Mutating a nanobody against an ACT domain-containing protein

The target is an ACT domain-containing protein from Nocardioidaceae, or possibly one domain of it. The site comprises a helix, the loops on either side, and several nearby strands.

Target sequence: MKLARYPETLAVVKLPPGAEVPAWAESSSIFSVTATATETSVVCAARSVPKKSVHQRPFTAFEVEGPLNFSLTGVLAQLLAPLAEAEISVFTLSTFDTDWILVPGDAADRAEEEWRRSGHTVEPATTTGADKK

Starting nanobody: QVQLVESGGGLAKPGGSLRLSCVATGTLTNIIVMGWYRQAPGKDRELVAEIRSNGITGYADSVKGRFTISRDDAKNAVYLQMSDLKSEDTAVYYCNIIDALTPGPIQYLKAYWGQGTRVTVSS

Predicted complex (target, then binder):
Amino acid sequence: MKLARYPETLAVVKLPPGAEVPAWAESSSIFSVTATATETSVVCAARSVPKKSVHQRPFTAFEVEGPLNFSLTGVLAQLLAPLAEAEISVFTLSTFDTDWILVPGDAADRAEEEWRRSGHTVEPATTTGADKK
Amino acid sequence: QVQLVESGGGLAKPGGSLRLSCVATGTLTNIIVMGWYRQAPGKDRELVAEIRSNGITGYADSVKGRFTISRDDAKNAVYLQMSDLKSEDTAVYYCNIIDALTPGPIQYLKAYWGQGTRVTVSS
């Protein structure tokens, strides 16, 4: 598998059930809102999240390079098994085209190493701002 | 402790069928994905099929249309129905379960592996 590492730092924010998406919630890599009967959960750029909000940060995002389409074999299992063995925590998201894997910021380099050891490739994402020094 | 108990392997002729079963003992918290891998002698282990908690399935191209993965949540079991078996399906088949031990955005994962069940397809 080939993964793209995004430089943007992400947060996961808990909002009340039925909450509207806050104006400050934004992302240049992945933006996600999950509404349930008991909460609204937001994945967004950490830089804009108010300190007083209920949230967890920092996370680094990895995108499985795709599109993978539905029914692609083993994408999630093959990527999660090595992280589980290395005791690296994850937050996973599936989109129409591919999967995203978020890990704690302090575990991102270890996650890359484990994936490379398992025969995957990890490269920097090619989005705007990803190549800036 | 969670342990995976595999069964259903054995000898089959080309064109035959086998059904592999994997039953987890112990307590699982929140299963992310269940799957079957196989490893032929001298080859790398490869994923054969996976089934996610939302029911989405995935298959290796070499087994699409011949193999079907299914699950029984009441028994914490995963099955692989293998049909139209070919000599290249000869391998040791391993069950895998990836379980999330904690809720919320930080999830500690645990990977469980079976000991393997041998499938041999020969004339």
């Amino acid at each position: 598998m080939k993964l793209a590492r995004y430089p943007e730092t992400l947060a996961v924010v808990k909002l009340p059930p039925g909450a509207e998406v806050p104006a400050w919630a934004e992302s240049s890599s992945i933006f996600s809102v999950t509404a349930t009967a008991t909460e609204t959960s937001v994945v967004c750029a950490a830089r804009s999240v108010p300190k007083k909000s209920v949230h967890q940060r920092p996370f680094t995002a990895f995108e499985v390079e795709g599109p993978l389409n539905f029914s692609l074999t083993g994408v999630l299992a093959q990527l999660l098994a090595p992280l589980a063995e290395a005791e690296i925590s994850v937050f996973t998201l599936s989109t129409f085209d591919t999967d995203w894997i978020l890990v704690p910021g302090d575990a991102a380099d270890r996650a890359e190493e484990e994936w490379r050891r398992s025969g995957h490739t990890v490269e920097p994402a090619t989005t705007t701002g990803a190549d800036k020094k | 402790q969670v342990q995976l108990v595999e069964s259903g392997g054995g000898l089959a002729k080309p064109g035959g069928s086998l059904r592999l079963s994997c039953v987890a003992t112990g307590t699982l918290t929140n299963i992310i994905v269940m799957g079957w891998y196989r490893q032929a002698p001298g080859k790398d282990r490869e994923l054969v099929a996976e089934i996610r908690s939302n029911g989405i399935t995935g298959y290796a191209d070499s087994v699409k249309g011949r193999f079907t993965i299914s699950r029984d949540d009441a028994k914490n079991a995963v099955y692989l129905q293998m049909s139209d078996l070919k000599s290249e399906d000869t391998a040791v088949y391993y069950c895998n379960i990836i379980d999330a031990l904690t809720p919320g955005p930080i999830q500690y994962l645990k990977a469980y592996w079976g000991q393997g069940t041998r499938v041999t397809v020969s004339s």

Residues are numbered sequentially along each chain, not by an antibody scheme. The nanobody's CDR2 loop meets the start of the target helix, around L76 and A77, while CDR3 reaches from the helix across to the strands. All structures and binding effects here come from computation rather than measurement.

What happens with G58L, which gives a CDR2 glycine a branched side chain? It is predicted to diminish binding sharply. G58 only grazes target S71, L72 and T73, and the mutant cannot be placed reliably on the target. There may be too little room beside that loop for leucine, and the glycine stays.

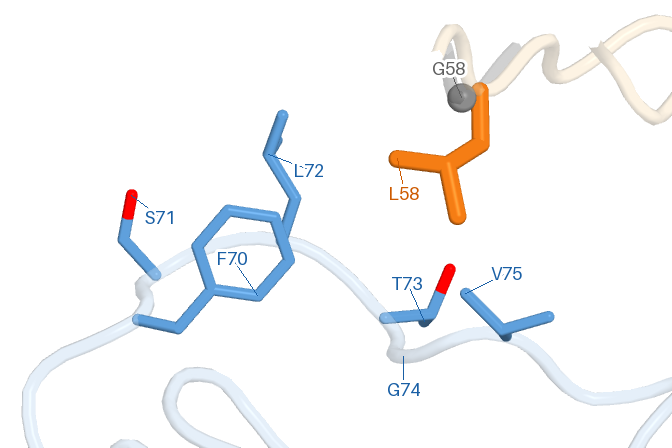
G58L beside target S71, L72 and T73, with the old side chain gray, the new one orange and target residues blue. Dashes in these pictures mark polar contacts in a single prediction; some don't hold up in repeat predictions, and the text doesn't count them.

How does a CDR3 glycine respond to G104S? This mutation is predicted to boost binding and gives a new running best. Neither residue touches the target steadily at this step, so the contacts do not explain the gain. Serine might restrain a flexible loop.

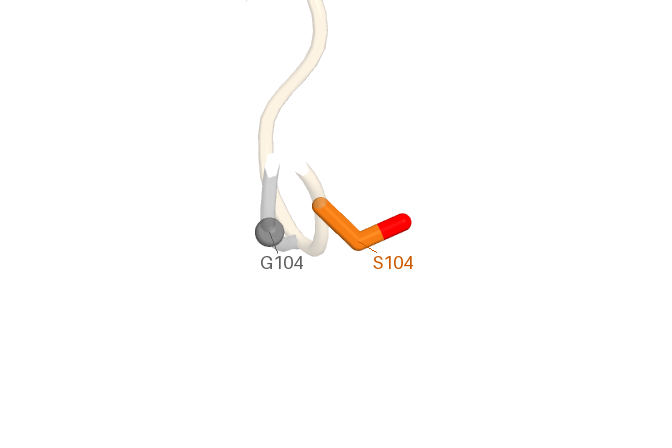
G104S, with no target residue near enough to draw.

What about R52V in CDR2 together with P105Y in CDR3? The pair is predicted to diminish binding greatly and is dropped. R52 lies against target L76 and forms a salt bridge with D99, while P105 nestles against target V12, Q56 and F91. The mutant yields no dependable complex. Lost charge or added bulk could be responsible, but this step cannot separate them.

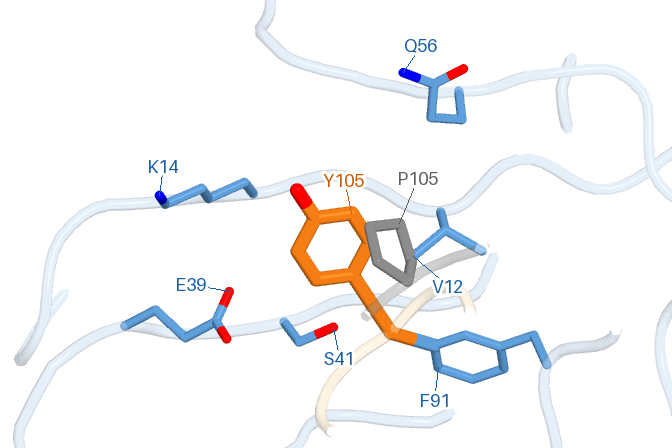
P105Y near target V12, Q56 and F91.

What does E50H do in CDR2? Predicted binding falls steeply, with no clear bound arrangement. E50 rests on target G74 and A77 and hydrogen-bonds to the backbone of L76 and A77. The first turn of a helix exposes backbone NH groups that suit a carboxylate, and a histidine ring probably cannot engage them as well.

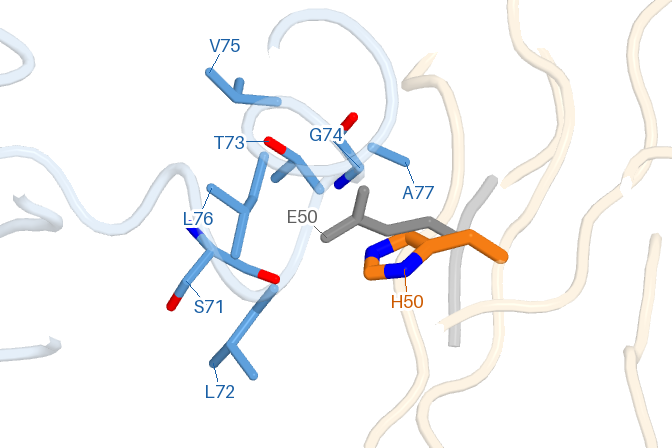
E50H near target G74, L76 and A77.

And histidine two places along, R52H? It too is predicted to diminish binding severely, leaving the nanobody's placement uncertain. Histidine is shorter than arginine and mostly uncharged, so it seems unlikely to both cover target L76 and pair with D99. R52 is retained.

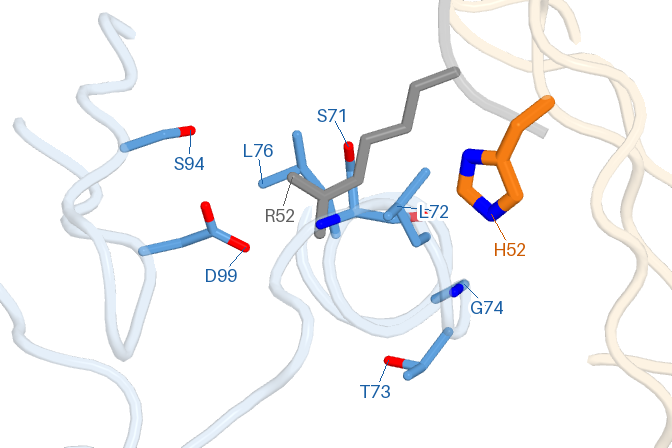
R52H near target L76, S94 and D99.

How does I98F fare in CDR3? The prediction is much diminished binding. I98 sits on the target helix at L80 and A81, whereas the phenylalanine variant finds no convincing fit. Both side chains are hydrophobic, which points to the ring's size or shape as the difficulty.

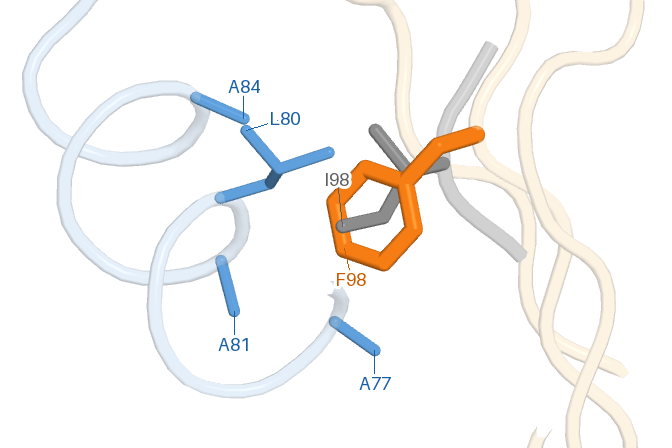
I98F beside target A77, L80, A81 and A84.

What if a CDR3 side chain just moves its branch point, as in I106L? This is predicted to boost binding, and it joins G104S in the running best. Isoleucine touches target F59, while leucine reaches Q56 and S89 as well. Nearby, binder P105 gains contact with target F59, and binder Y108 with target E87. Leucine's shape apparently helps this stretch settle against the target.

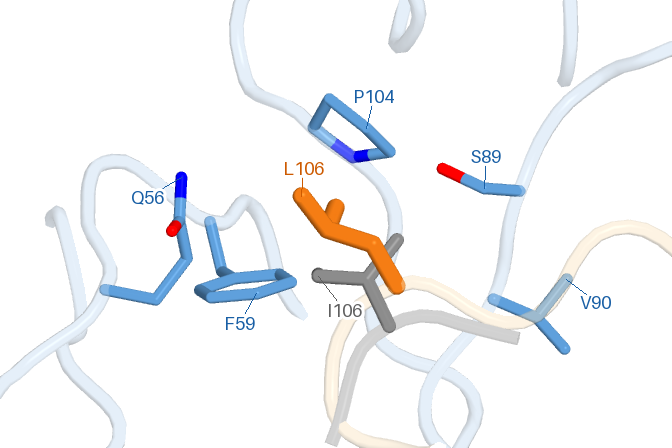
I106L among target Q56, F59, S89 and P104.

What comes of a positive charge next door, Q107K? It is predicted to diminish binding heavily. Q107 leans on target V90, and their backbones share a hydrogen bond. Lysine could in principle keep that bond, but no trustworthy complex emerges to show what changes.

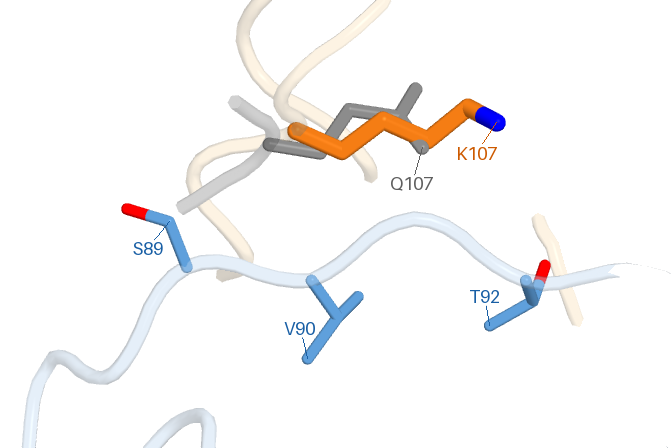
Q107K near target S89, V90 and T92.

Back in CDR2, what is the effect of E50Y? Predicted binding is far weaker, and the variant has no settled position. Tyrosine probably crowds target G74 and A77, and its hydroxyl may be badly placed to replace glutamate's hydrogen bond to the A77 backbone.

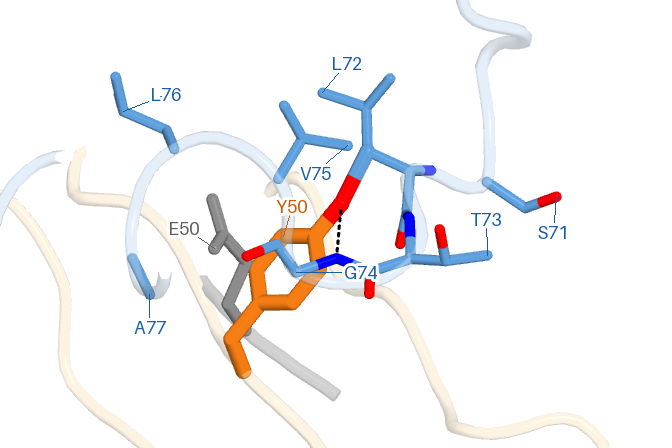
E50Y near target G74, L76 and A77.

Where does a small polar residue, Q107S, take the design? It is predicted to diminish binding markedly, although the backbone bond to target V90 survives. Position 107 stops packing against V90, and binder S104, P105 and L106 lose the contacts they now make with target F91, F59 and Q56, respectively. Binder L106 picks up target V90 and binder W113 hydrogen-bonds to target E85, evidently without compensating. Glutamine may help position the loop.

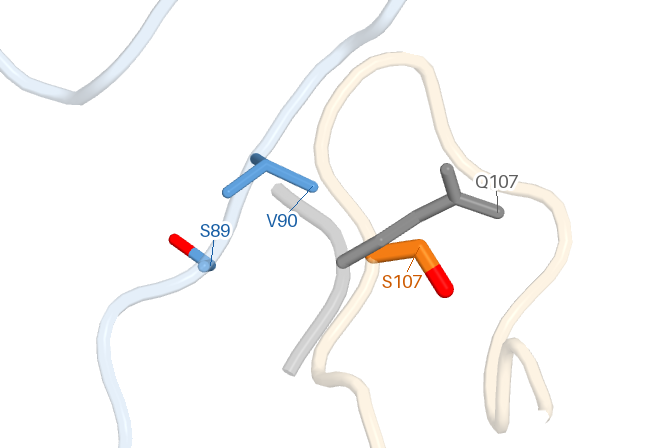
Q107S beside target S89 and V90.

What follows from shortening a CDR3 leucine with L109V? A large drop in binding is predicted, with no reliable docking. L109 fits among target L80, A84 and V90, between the helix and the loop after it. Valine is plausibly too short to fill that space.

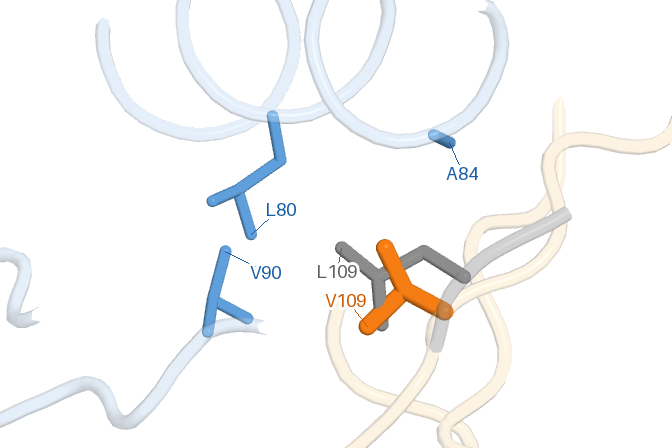
L109V among target L80, A84 and V90.

Suppose two tyrosines change, Y59H in CDR2 and Y108L in CDR3? Together they are predicted to boost binding, and both enter the running best. Y59 brushes target S71 and L72, and histidine only L72. Y108 touches target E87 and S89, and leucine only E87. These contacts do not account for the gain, and neither mutation can be credited alone.

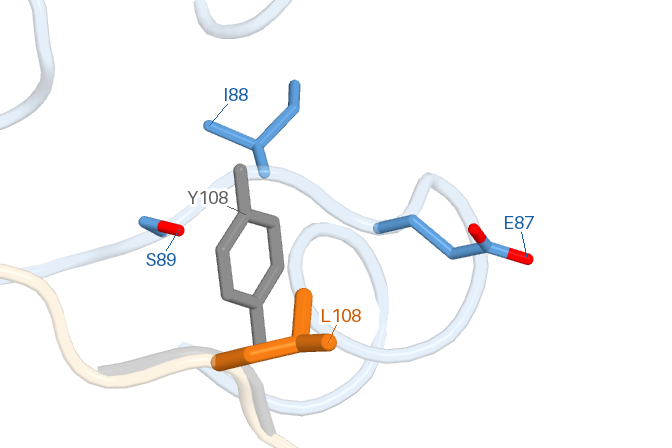
Y108L beside target E87, I88 and S89.

How do N96K and S104F, both in CDR3, work out? The combination is predicted to diminish binding greatly and is set aside. N96 scarcely reaches target A77, S104 lies against target F91, and the mutant cannot be positioned with confidence. A poorly accommodated charge, an oversized ring, or both could be the cause.

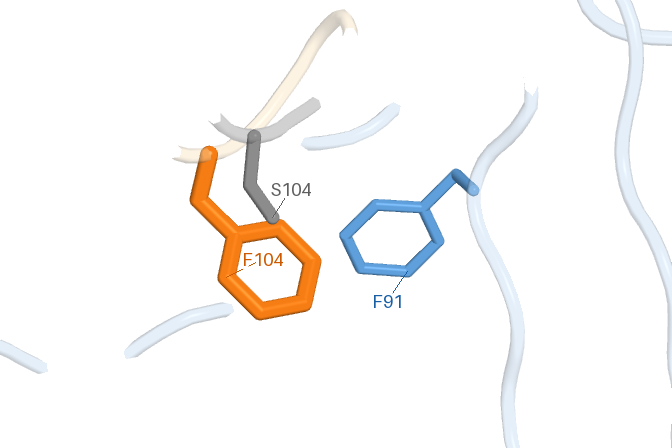
S104F near target F91, with the variant overlaid on the earlier design's position.

What does Q107K do now that H59 and L108 are present? Again it is predicted to diminish binding sharply, but this time there is a complex to inspect. The backbone bond to target V90 holds, and binder L106 gains contact with V90. As with serine, however, binder S104, P105 and L106 let go of target F91, F59 and Q56. That shared pattern suggests glutamine supports its neighbors' fit.

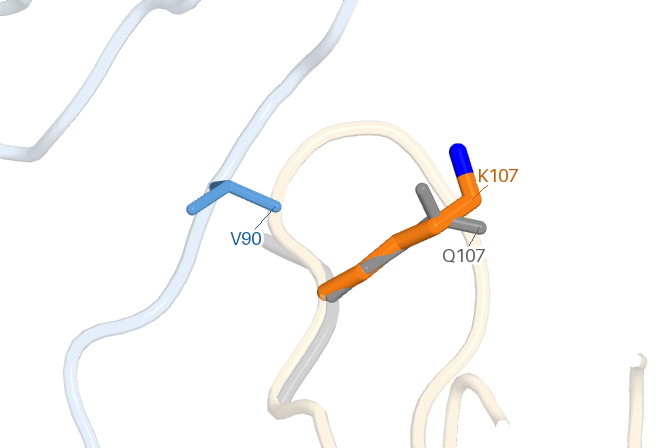
Q107K beside target V90.

And E50Q, which keeps glutamate's shape without its charge? It is predicted to diminish binding, though less drastically than histidine or tyrosine, so E50 stays. Glutamine hydrogen-bonds to the backbone of target T73, L76 and A77 and still touches G74 and A77, but no longer packs against L76. The substitutions here suggest that shape preserves the fit, while negative charge adds attraction to the start of the helix.

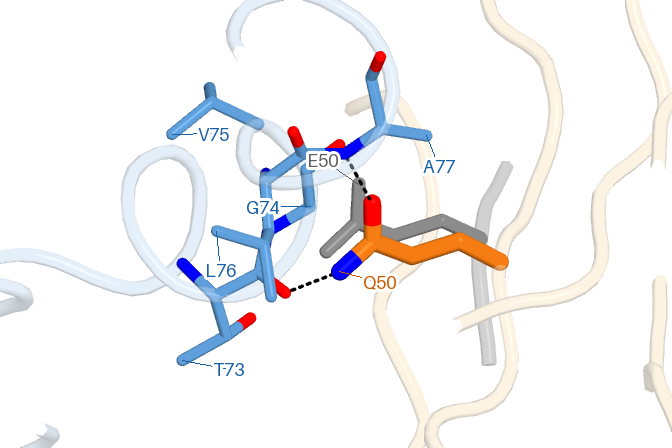
E50Q near target T73, G74, L76 and A77.

The best design overall carries Y59H, G104S, I106L and Y108L. It is predicted to bind far better than the starting nanobody, and its interface is modelled with confidence.

Final sequence: QVQLVESGGGLAKPGGSLRLSCVATGTLTNIIVMGWYRQAPGKDRELVAEIRSNGITGHADSVKGRFTISRDDAKNAVYLQMSDLKSEDTAVYYCNIIDALTPSPLQLLKAYWGQGTRVTVSS

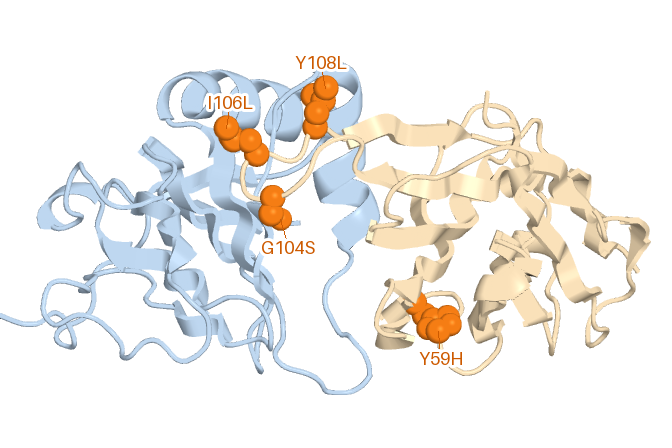
The final complex, with the target pale blue, the binder pale orange and side chains that differ from the start as orange spheres.

What, then, does this target want? In CDR2, the predictions favor glutamate at 50 against the backbone of target L76 and A77, and arginine at 52 reaching target S94 and D99. Along the helix they favor closely fitted aliphatic side chains, isoleucine at binder position 98 and leucine at 109. Toward the strands, they favor a CDR3 with P105 and L106 against target Q56 and F59, and Q107 pairing its backbone with target V90. Serine is preferred to glycine at binder position 104, while H59 and L108 are supported only as a pair.

The predictions argue against removing either CDR2 charge, adding bulk at binder positions 58 or 98, shortening 109, or exchanging Q107 for lysine or serine, even when its backbone hydrogen bond remains.